The starting design is a nanobody that sits across strands and a helical stretch of a glutaredoxin domain-containing protein from Bacillales. Every structure and outcome here is a computed prediction, untested by experiment.

Target: MGEALSVVVWSKQGCHYCEEVKQYLKEKEIAYQTVDVTNHDDRRDILEIKYGVRYVPIIEIGRGSVYESVTEVGIPHLEKVLKVYNNKKSRV

Starting binder: EVQLVESGGGLVQAGGSLRLSCAASGFTSDNHNDYWYRQAPGKQRVVVASIISVGVTAYSNSVKGRFTISRDNAKNTVYLQMNSLKPEDTAVYYCARADFANPEAIFHWGQGTQVTVSS

Predicted structure:
């Protein structure tokens, strides 16, 4: 049995690109969780230690112990990363 | 009600080691990210270690190679192994949990445990 895909979107209120990512995931029926960084420097500090950035959206994607992040703005990059995880799922 | 309780702090000589524990109770989901923060006197609280739900870890540059975060879900406990301690590591250490029982994470904090590193 394959492990479930984990998707976490780091977002803030009023973030146009954050809403584009969320809408894309909803349209593709990909379940996701969010972390809201609005007025939360302590949460942005987590992004900084992990990825060297404090901006959003940041998308964390993983299955099992395999994990990566999408730090570049744009749906085409997110699609490329998601295809890697879908291809690995089909090997089982 | 949910709770995070830290333990294992104390006084240690530079170069020594400590293991902090964070006991979690009342959480209904095993989908969570866990963190250790610290706050030195007169300083802002800063994150030093993280472990996400799938087990991947990350560390601040100041502790990388010396500290290890781990989690035992059977015991509902998160650990911070601190080796090669320096006086600069003196701080109150807090565990924190981003709980994903709801789609938007809810962050929870422990009360903190004091770590003092003497030269």
């Amino acid at each position: 049995m394959g492990e479930a895909l984990s998707v976490v979107v780091w977002s803030k209120q009023g973030c146009h690109y954050c809403e584009e990512v969320k809408q894309y995931l909803k349209e593709k029926e990909i379940a996701y969780q969010t972390v809201d960084v609005t007025n939360h420097d302590d949460r942005r500090d987590i992004l900084e230690i992990k990825y060297g950035v404090r901006y959003v959206p940041i998308i964390e994607i993983g299955r099992g112990s395999v994990y990566e992040s999408v730090t570049e703005v744009g749906i085409p990059h997110l699609e490329k990363v998601l295809k890697v995880y879908n291809n690995k799922k089909s090997r089982v | 009600e949910v709770q995070l309780v830290e333990s294992g702090g104390g006084l240690v000589q530079a170069g020594g080691s400590l293991r902090l524990s964070c006991a979690a109770s009342g959480f209904t989901s095993d989908n969570h990210n866990d963190y250790w923060y610290r706050q030195a006197p007169g300083k802002q609280r800063v994150v030093v270690a993280s472990i996400i739900s799938v087990g991947v870890t990350a560390y601040s540059n100041s502790v990388k190679g010396r500290f290890t975060i781990s989690r035992d879900n059977a015991k509902n406990t998160v650990y911070l192994q601190m080796n090669s301690l320096k006086p600069e590591d003196t701080a109150v250490y807090y565990c924190a949990r981003a709980d994903f029982a709801n789609p938007e994470a809810i962050f929870h904090w422990g009360q903190g445990t004091q770590v003092t590193v003497s030269s």

Numbering runs sequentially along each chain, with no antibody scheme. The binder's CDR3 loop lies along the target strand from Gln33 to Asp36. Its Tyr35, Tyr37 and Val47 gather around the target's helical Ile46, while CDR2 reaches target Lys50, Gly64 and Tyr67. Each round changes the best design so far, the incumbent, and is judged against it.

## Round 1: Ser50 and Phe107

The binder changes are serine 50 to phenylalanine in CDR2 and phenylalanine 107 to proline in CDR3. Ser50 grazes target Ile49 and Lys50, while Phe107 rests against target Val35, Arg43 and Ile46. The bottom line is far poorer predicted binding. No reliable pose emerges, and either the lost ring or the added bulk could be responsible.

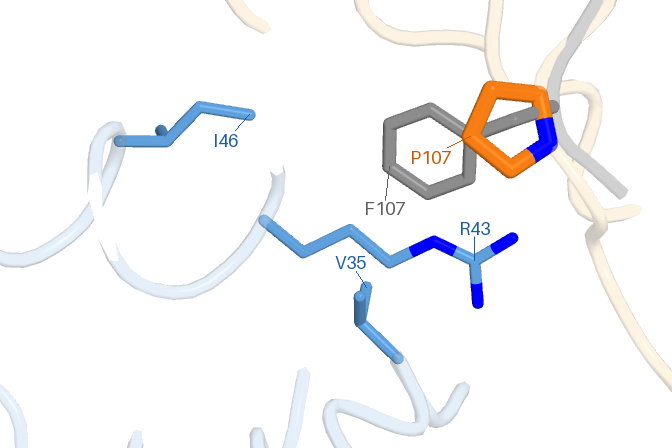
Phenylalanine 107 to proline, overlaid on the earlier pose, with the old side chain gray, the new one orange and target Val35, Arg43 and Ile46 blue. The close-ups each come from a single predicted structure, whose polar contacts are dashed; the description keeps to bonds found in a majority of the models.

## Round 2: Ile52

Isoleucine 52 to tryptophan enlarges a CDR2 residue that leans on target Tyr67. The change is predicted to benefit binding and is carried forward. Trp52 keeps that contact and adds target Glu60 and Ile61, probably because its broad ring covers more surface.

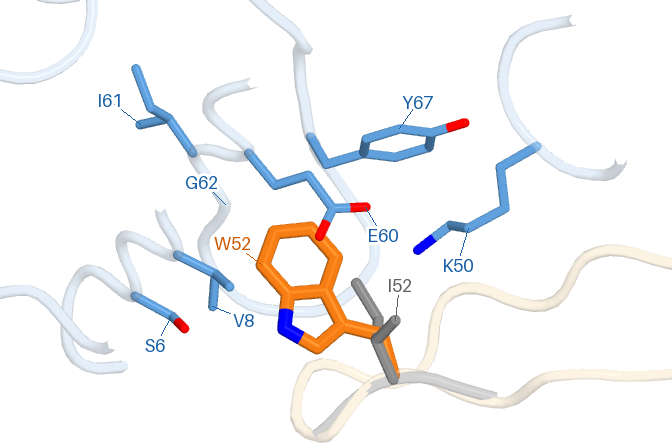
Isoleucine 52 to tryptophan, with target Glu60, Ile61 and Tyr67.

## Round 3: Phe100 and Phe107

Phenylalanine 100 to tryptophan joins phenylalanine 107 to leucine. Both CDR3 rings touch target Val35, and Phe100 also covers target Val8 and Gln33. Modelled engagement falls sharply. The binder cannot be placed with confidence, and the two effects cannot be separated.

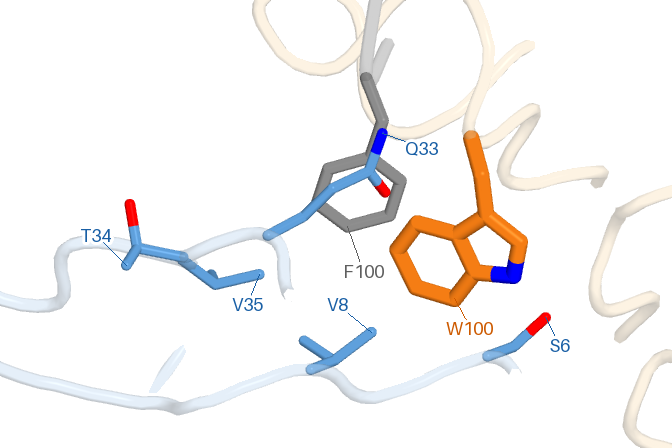
Phenylalanine 100 to tryptophan, with target Val8, Gln33 and Val35.

## Round 4: Ala105

Alanine 105 to phenylalanine alters a CDR3 residue whose backbone hydrogen-bonds to that of target Thr34. The result is much weaker predicted binding, with no dependable pose. Where backbones run this close, there may be no room for a ring.

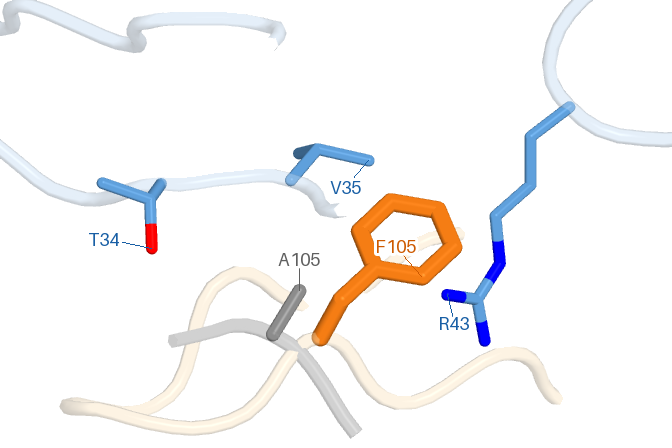
Alanine 105 to phenylalanine, with target Thr34, Val35 and Arg43.

## Round 5: Phe107

Phenylalanine 107 to valine shrinks the side chain spanning the target's strand at Val35 and its helix at Arg43 and Ile46. This is predicted to be highly detrimental, and the pose becomes uncertain. Valine is hydrophobic too, but probably too short to bridge that gap.

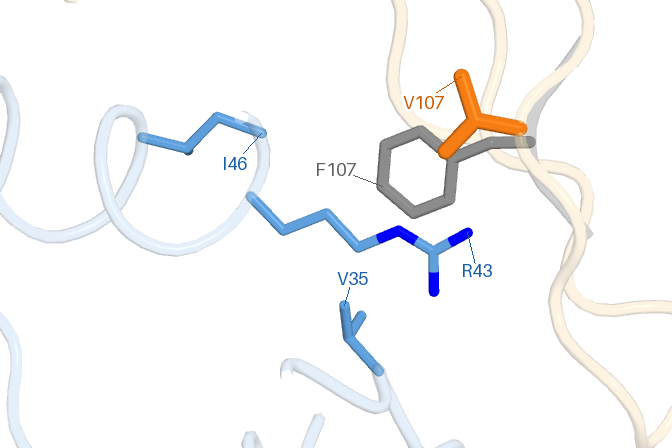
Phenylalanine 107 to valine, overlaid on the earlier pose beside target Val35, Arg43 and Ile46.

## Round 6: Phe107

Phenylalanine 107 to tyrosine adds just a hydroxyl to the same bridging ring. Computed engagement drops steeply, leaving no trustworthy pose. Perhaps the site is too snug for the hydroxyl, or buries it without a hydrogen-bond partner.

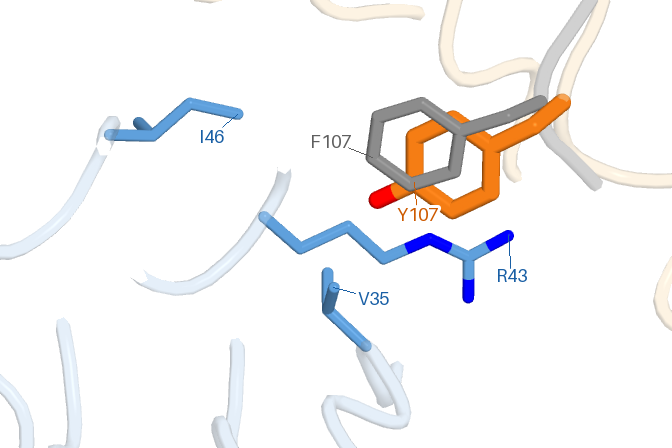
Phenylalanine 107 to tyrosine, overlaid on the earlier pose beside target Val35, Arg43 and Ile46.

## Round 7: Glu104 and Phe107

Glutamate 104 to arginine reverses a negative CDR3 charge near the target's likewise negative Asp36. Phenylalanine 107 to glutamate replaces the ring beside target Arg43. The net prediction is far poorer binding, with no settled pose. Both charges look complementary on paper, but losing the ring's packing plausibly outweighs any attraction.

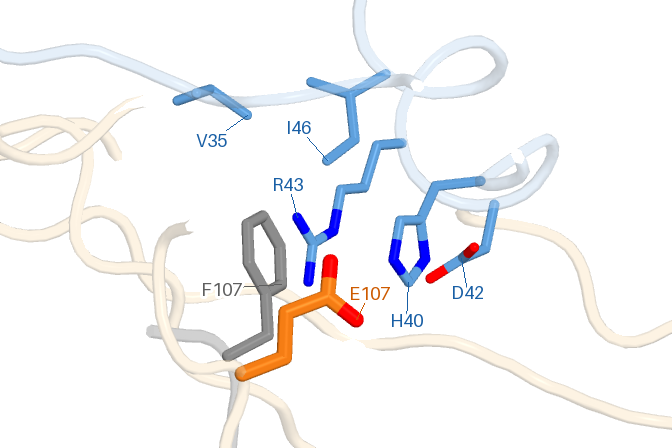
Phenylalanine 107 to glutamate, overlaid on the earlier pose beside target Val35, Asp42, Arg43 and Ile46.

## Round 8: Ala58 and Ala105

Alanine 58 to leucine comes with alanine 105 to threonine. Ala58, in CDR2, sits against target Lys50, and Ala105 pairs with the backbone of target Thr34. Together the changes are expected to harm binding severely. The pose is unresolved, and either larger side chain might crowd the interface.

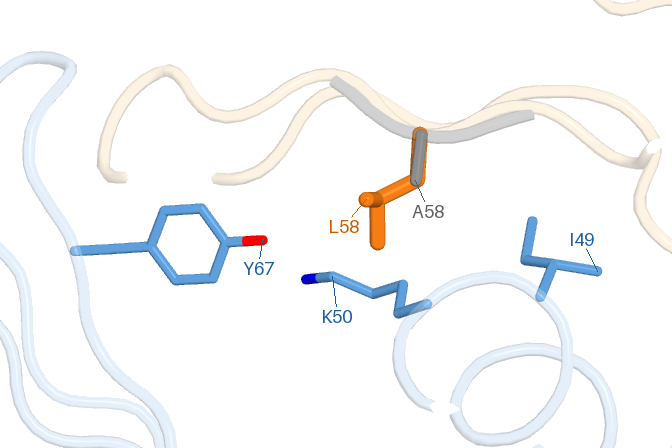
Alanine 58 to leucine, overlaid on the earlier pose beside target Ile49, Lys50 and Tyr67.

## Round 9: Asn31 and Asn102

Asparagine 31 to lysine in CDR1 and asparagine 102 to glycine in CDR3 replace residues that only brush target Gln33. Predicted engagement strengthens, and both changes join Trp52 in the incumbent.

Lys31 hydrogen-bonds to target Ser6 and Gln33, and the backbone of Gly102 bonds to that same glutamine, though binder Val54 leaves target Gly64. Lysine's reach may help, as may glycine's freedom to bend the loop, but neither can be credited alone.

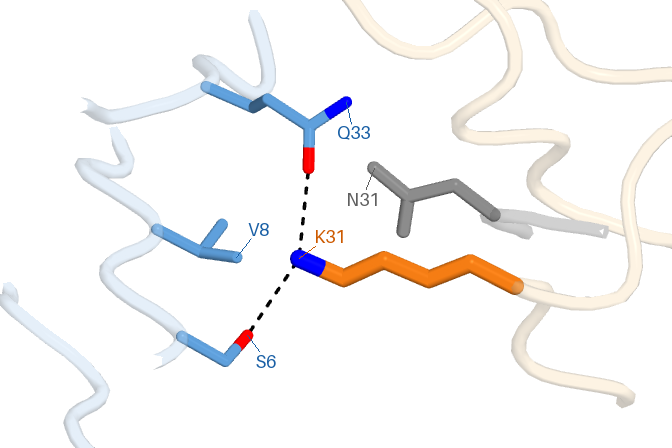
Asparagine 31 to lysine, with target Ser6, Val8 and Gln33.

## Round 10: Phe100 and Glu104

Phenylalanine 100 to tryptophan is paired with glutamate 104 to aspartate. In the incumbent, Phe100 covers target Val8, Gln33 and Val35 and bonds to Gln33 through its backbone, while Glu104 lies near target Asp36. The upshot is poorer predicted binding.

Trp100 keeps the packing, both new residues hydrogen-bond to target Thr34, and binder Ala105 meets target Val35. However, the backbone bonds from positions 100 and 102 to target Gln33 disappear, suggesting a loop shift that costs more than it gains.

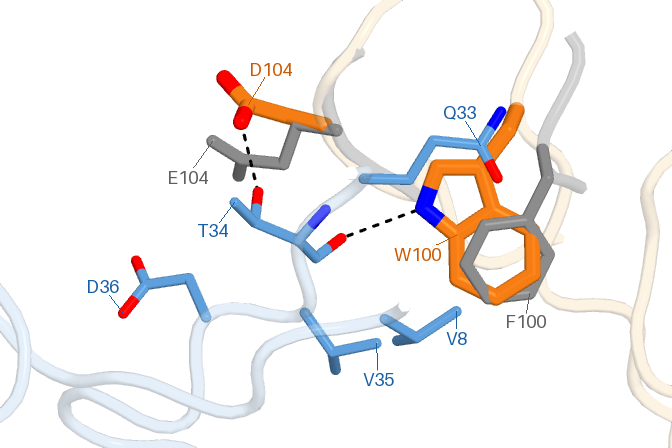
Phenylalanine 100 to tryptophan and glutamate 104 to aspartate, with target Val8 and Gln33 through Asp36.

## Round 11: Lys31 and Phe100

Lysine 31 to aspartate replaces the partner of target Ser6 and Gln33, while phenylalanine 100 to tyrosine modifies the ring over target Val8 and Val35. The pair is predicted to be detrimental. Tyr100 preserves the old contacts, but Asp31 only skims target Gln33. The likelier cause is therefore the short, acidic aspartate, which loses lysine's hydrogen bonds.

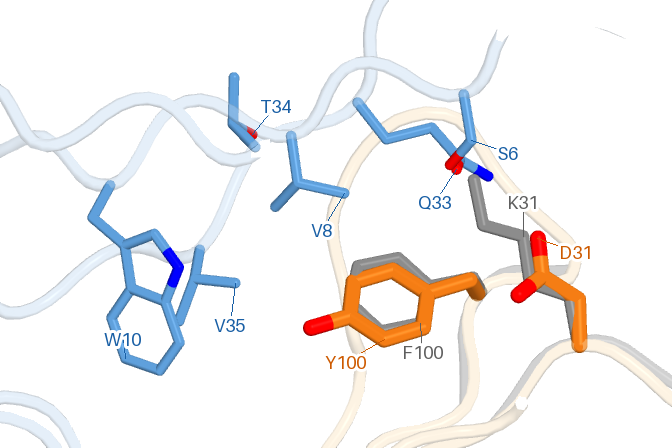
Lysine 31 to aspartate and phenylalanine 100 to tyrosine, with target Ser6, Val8, Gln33 and Val35.

## Round 12: Phe100 and Pro103

Phenylalanine 100 to serine removes that same ring, and proline 103 to threonine alters a CDR3 backbone partner of target Thr34. Modelled engagement wanes dramatically. Thr103 keeps its backbone bond, whereas Ser100 still touches target Gln33 but loses the bond to it and contact with both valines. Lost hydrophobic cover probably explains much of the drop.

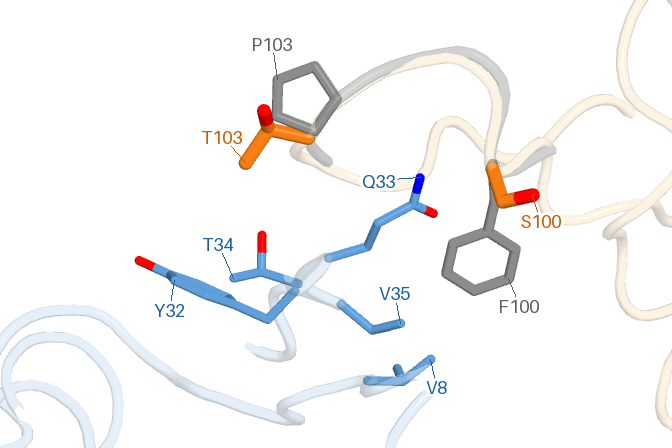
Phenylalanine 100 to serine and proline 103 to threonine, with target Val8, Gln33, Thr34 and Val35.

## Round 13: Glu104 and Phe107

Glutamate 104 to tyrosine removes the charge near target Asp36, and phenylalanine 107 to aspartate replaces the ring on target Val35, Arg43 and Ile46. The verdict is much poorer predicted binding, without a credible pose. A small, charged group likely suits the ring's site badly, though Tyr104 may contribute.

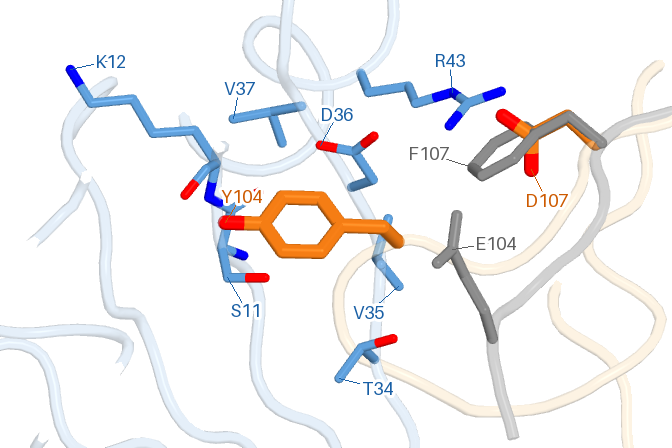
Glutamate 104 to tyrosine and phenylalanine 107 to aspartate, overlaid on the earlier pose beside target Val35, Asp36 and Arg43.

## Round 14: Pro103

Proline 103 to glutamate puts a charge where the binder's backbone bonds to target Thr34. This is predicted to be roughly neutral, so the incumbent stays. The bond survives, presumably because it asks little of the side chain.

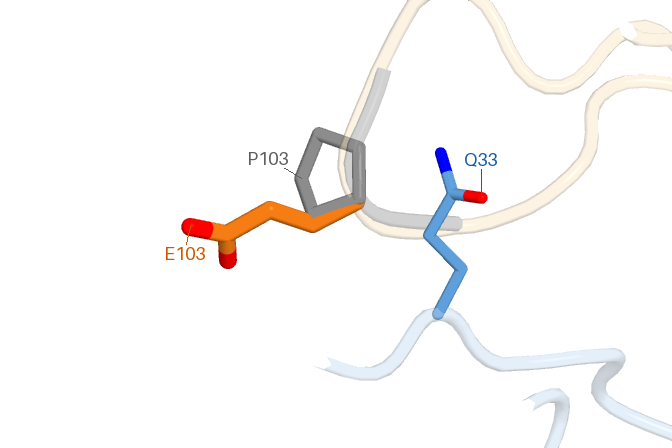
Proline 103 to glutamate, with target Gln33.

## Round 15: Lys31 and Phe107

Lysine 31 to glutamine alters the link to target Ser6 and Gln33, while phenylalanine 107 to arginine replaces the ring against target Arg43. Computed engagement weakens greatly, and no clear pose remains. Setting one positive arginine beside another is a plausible cause, although this pair cannot establish it.

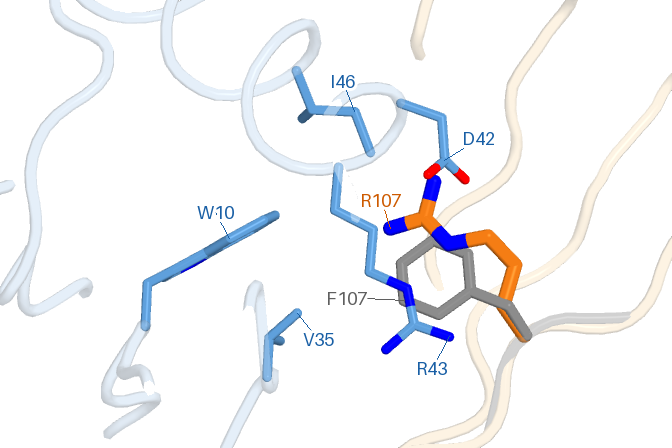
Phenylalanine 107 to arginine, overlaid on the earlier pose beside target Val35, Arg43 and Ile46.

## Round 16: Gly102 and Ala105

Glycine 102 to glutamine and alanine 105 to serine alter residues whose backbones bond to target Gln33 and Thr34, respectively. The bottom line is weaker predicted binding.

Ser105 adds a hydrogen bond to the backbone of target Thr34, and binder Trp52 reaches target Gly62. Yet positions 100 and 102 lose their backbone bonds to target Gln33, as in round 10. Glycine may favor the loop shape those bonds require.

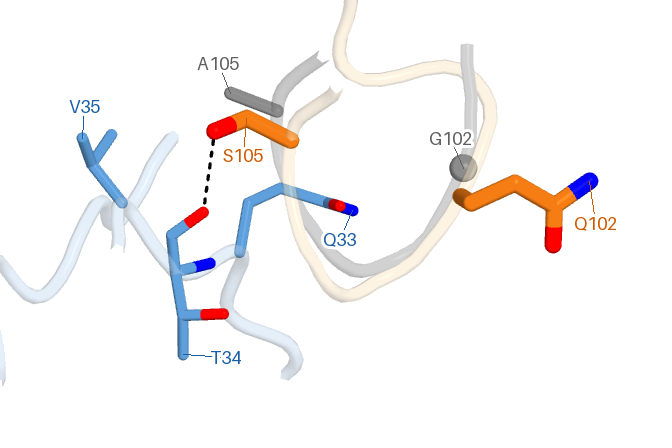
Glycine 102 to glutamine and alanine 105 to serine, with target Gln33, Thr34 and Val35.

## Round 17: Phe107

Phenylalanine 107 to arginine now comes alone, at the contact with target Val35, Arg43 and Ile46. It is predicted to be strongly detrimental, with no reliable placement. This change suffices for a loss like that of round 15, probably by trading nonpolar packing for a poorly accommodated charge.

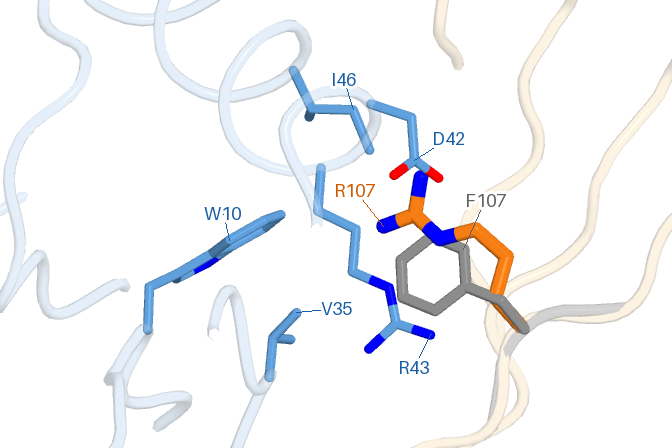
Phenylalanine 107 to arginine, overlaid on the earlier pose among target Trp10, Val35, Asp42, Arg43 and Ile46.

## Round 18: Trp52 and Ala98

Tryptophan 52 to threonine removes the ring on target Tyr67, while alanine 98 to leucine enlarges a CDR3 residue with no consistent target contact. Predicted engagement is about unchanged, and the incumbent stays.

Thr52 merely grazes target Lys50, but Leu98 settles against target Trp10 and Val35. Binder Val54 gains target Tyr67, binder Trp109 gains target Asp42, and Phe107 loses target Val35. The gains and losses may cancel.

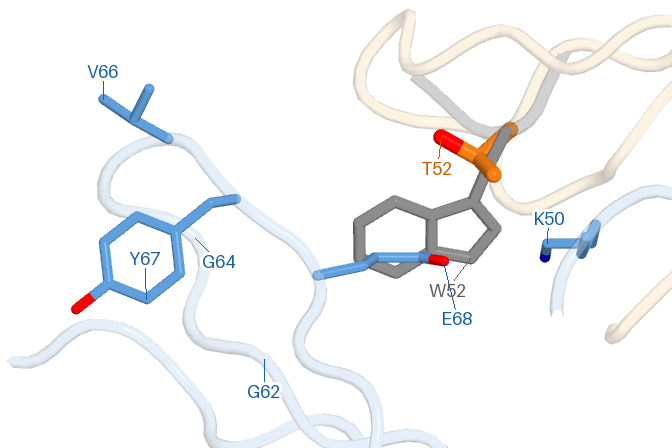
Tryptophan 52 to threonine, with target Lys50 and Tyr67.

## Round 19: Pro103

Proline 103 to asparagine revisits the backbone link to target Thr34. The net result is essentially unaffected predicted binding, so proline is retained. The link persists and binder Val54 picks up target Ser65, again suggesting that the side chain at 103 matters little.

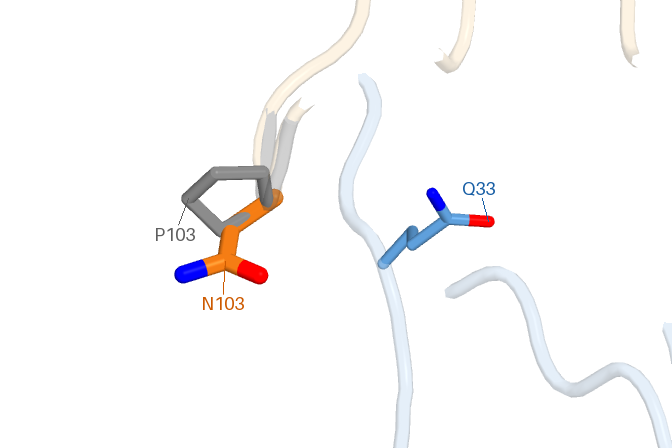
Proline 103 to asparagine, with target Gln33.

## The resulting design

The best design carries isoleucine 52 to tryptophan, asparagine 31 to lysine and asparagine 102 to glycine. It is predicted to bind far better than the start, with a confidently modelled interface.

Final binder: EVQLVESGGGLVQAGGSLRLSCAASGFTSDKHNDYWYRQAPGKQRVVVASIWSVGVTAYSNSVKGRFTISRDNAKNTVYLQMNSLKPEDTAVYYCARADFAGPEAIFHWGQGTQVTVSS

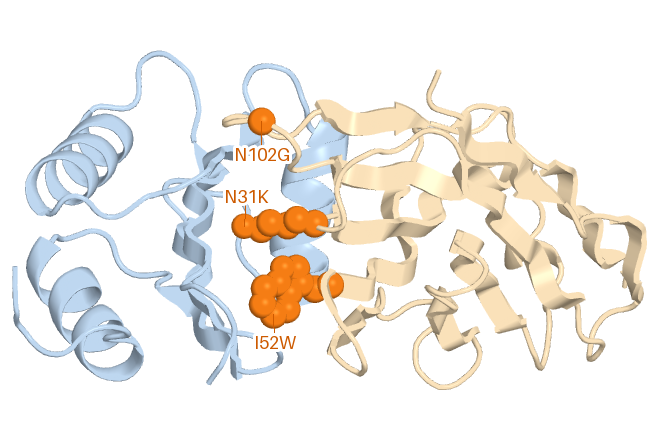
The final complex, with the target pale blue, the binder pale orange and side chains that differ from the start as orange spheres.

## What this target wants

The predictions favor aromatic cover on either side of target Val35. Binder Phe107 bridges strand and helix, and every variant replacing it fares far worse, even with tyrosine. Phe100 covers target Val8 and Val35, contacts that other rings keep and serine loses. Binder Tyr35, Tyr37 and Val47 line the helix but are never varied.

Along the strand, the predictions favor Lys31 and Gly102 together, with hydrogen bonds to target Gln33, and a small Ala105 pairing with the backbone of target Thr34. Position 103 is tolerant. In CDR2, tryptophan is preferred to isoleucine at 52, although only its contact with target Tyr67 remains in the final model.

The changes to avoid are replacing Phe107, adding bulk at 105, and probably shrinking Phe100 or giving up bonds to target Gln33 for new ones to Thr34. Whether it helps to relieve the like charges of binder Glu104 and target Asp36 remains open, since that position never changes alone.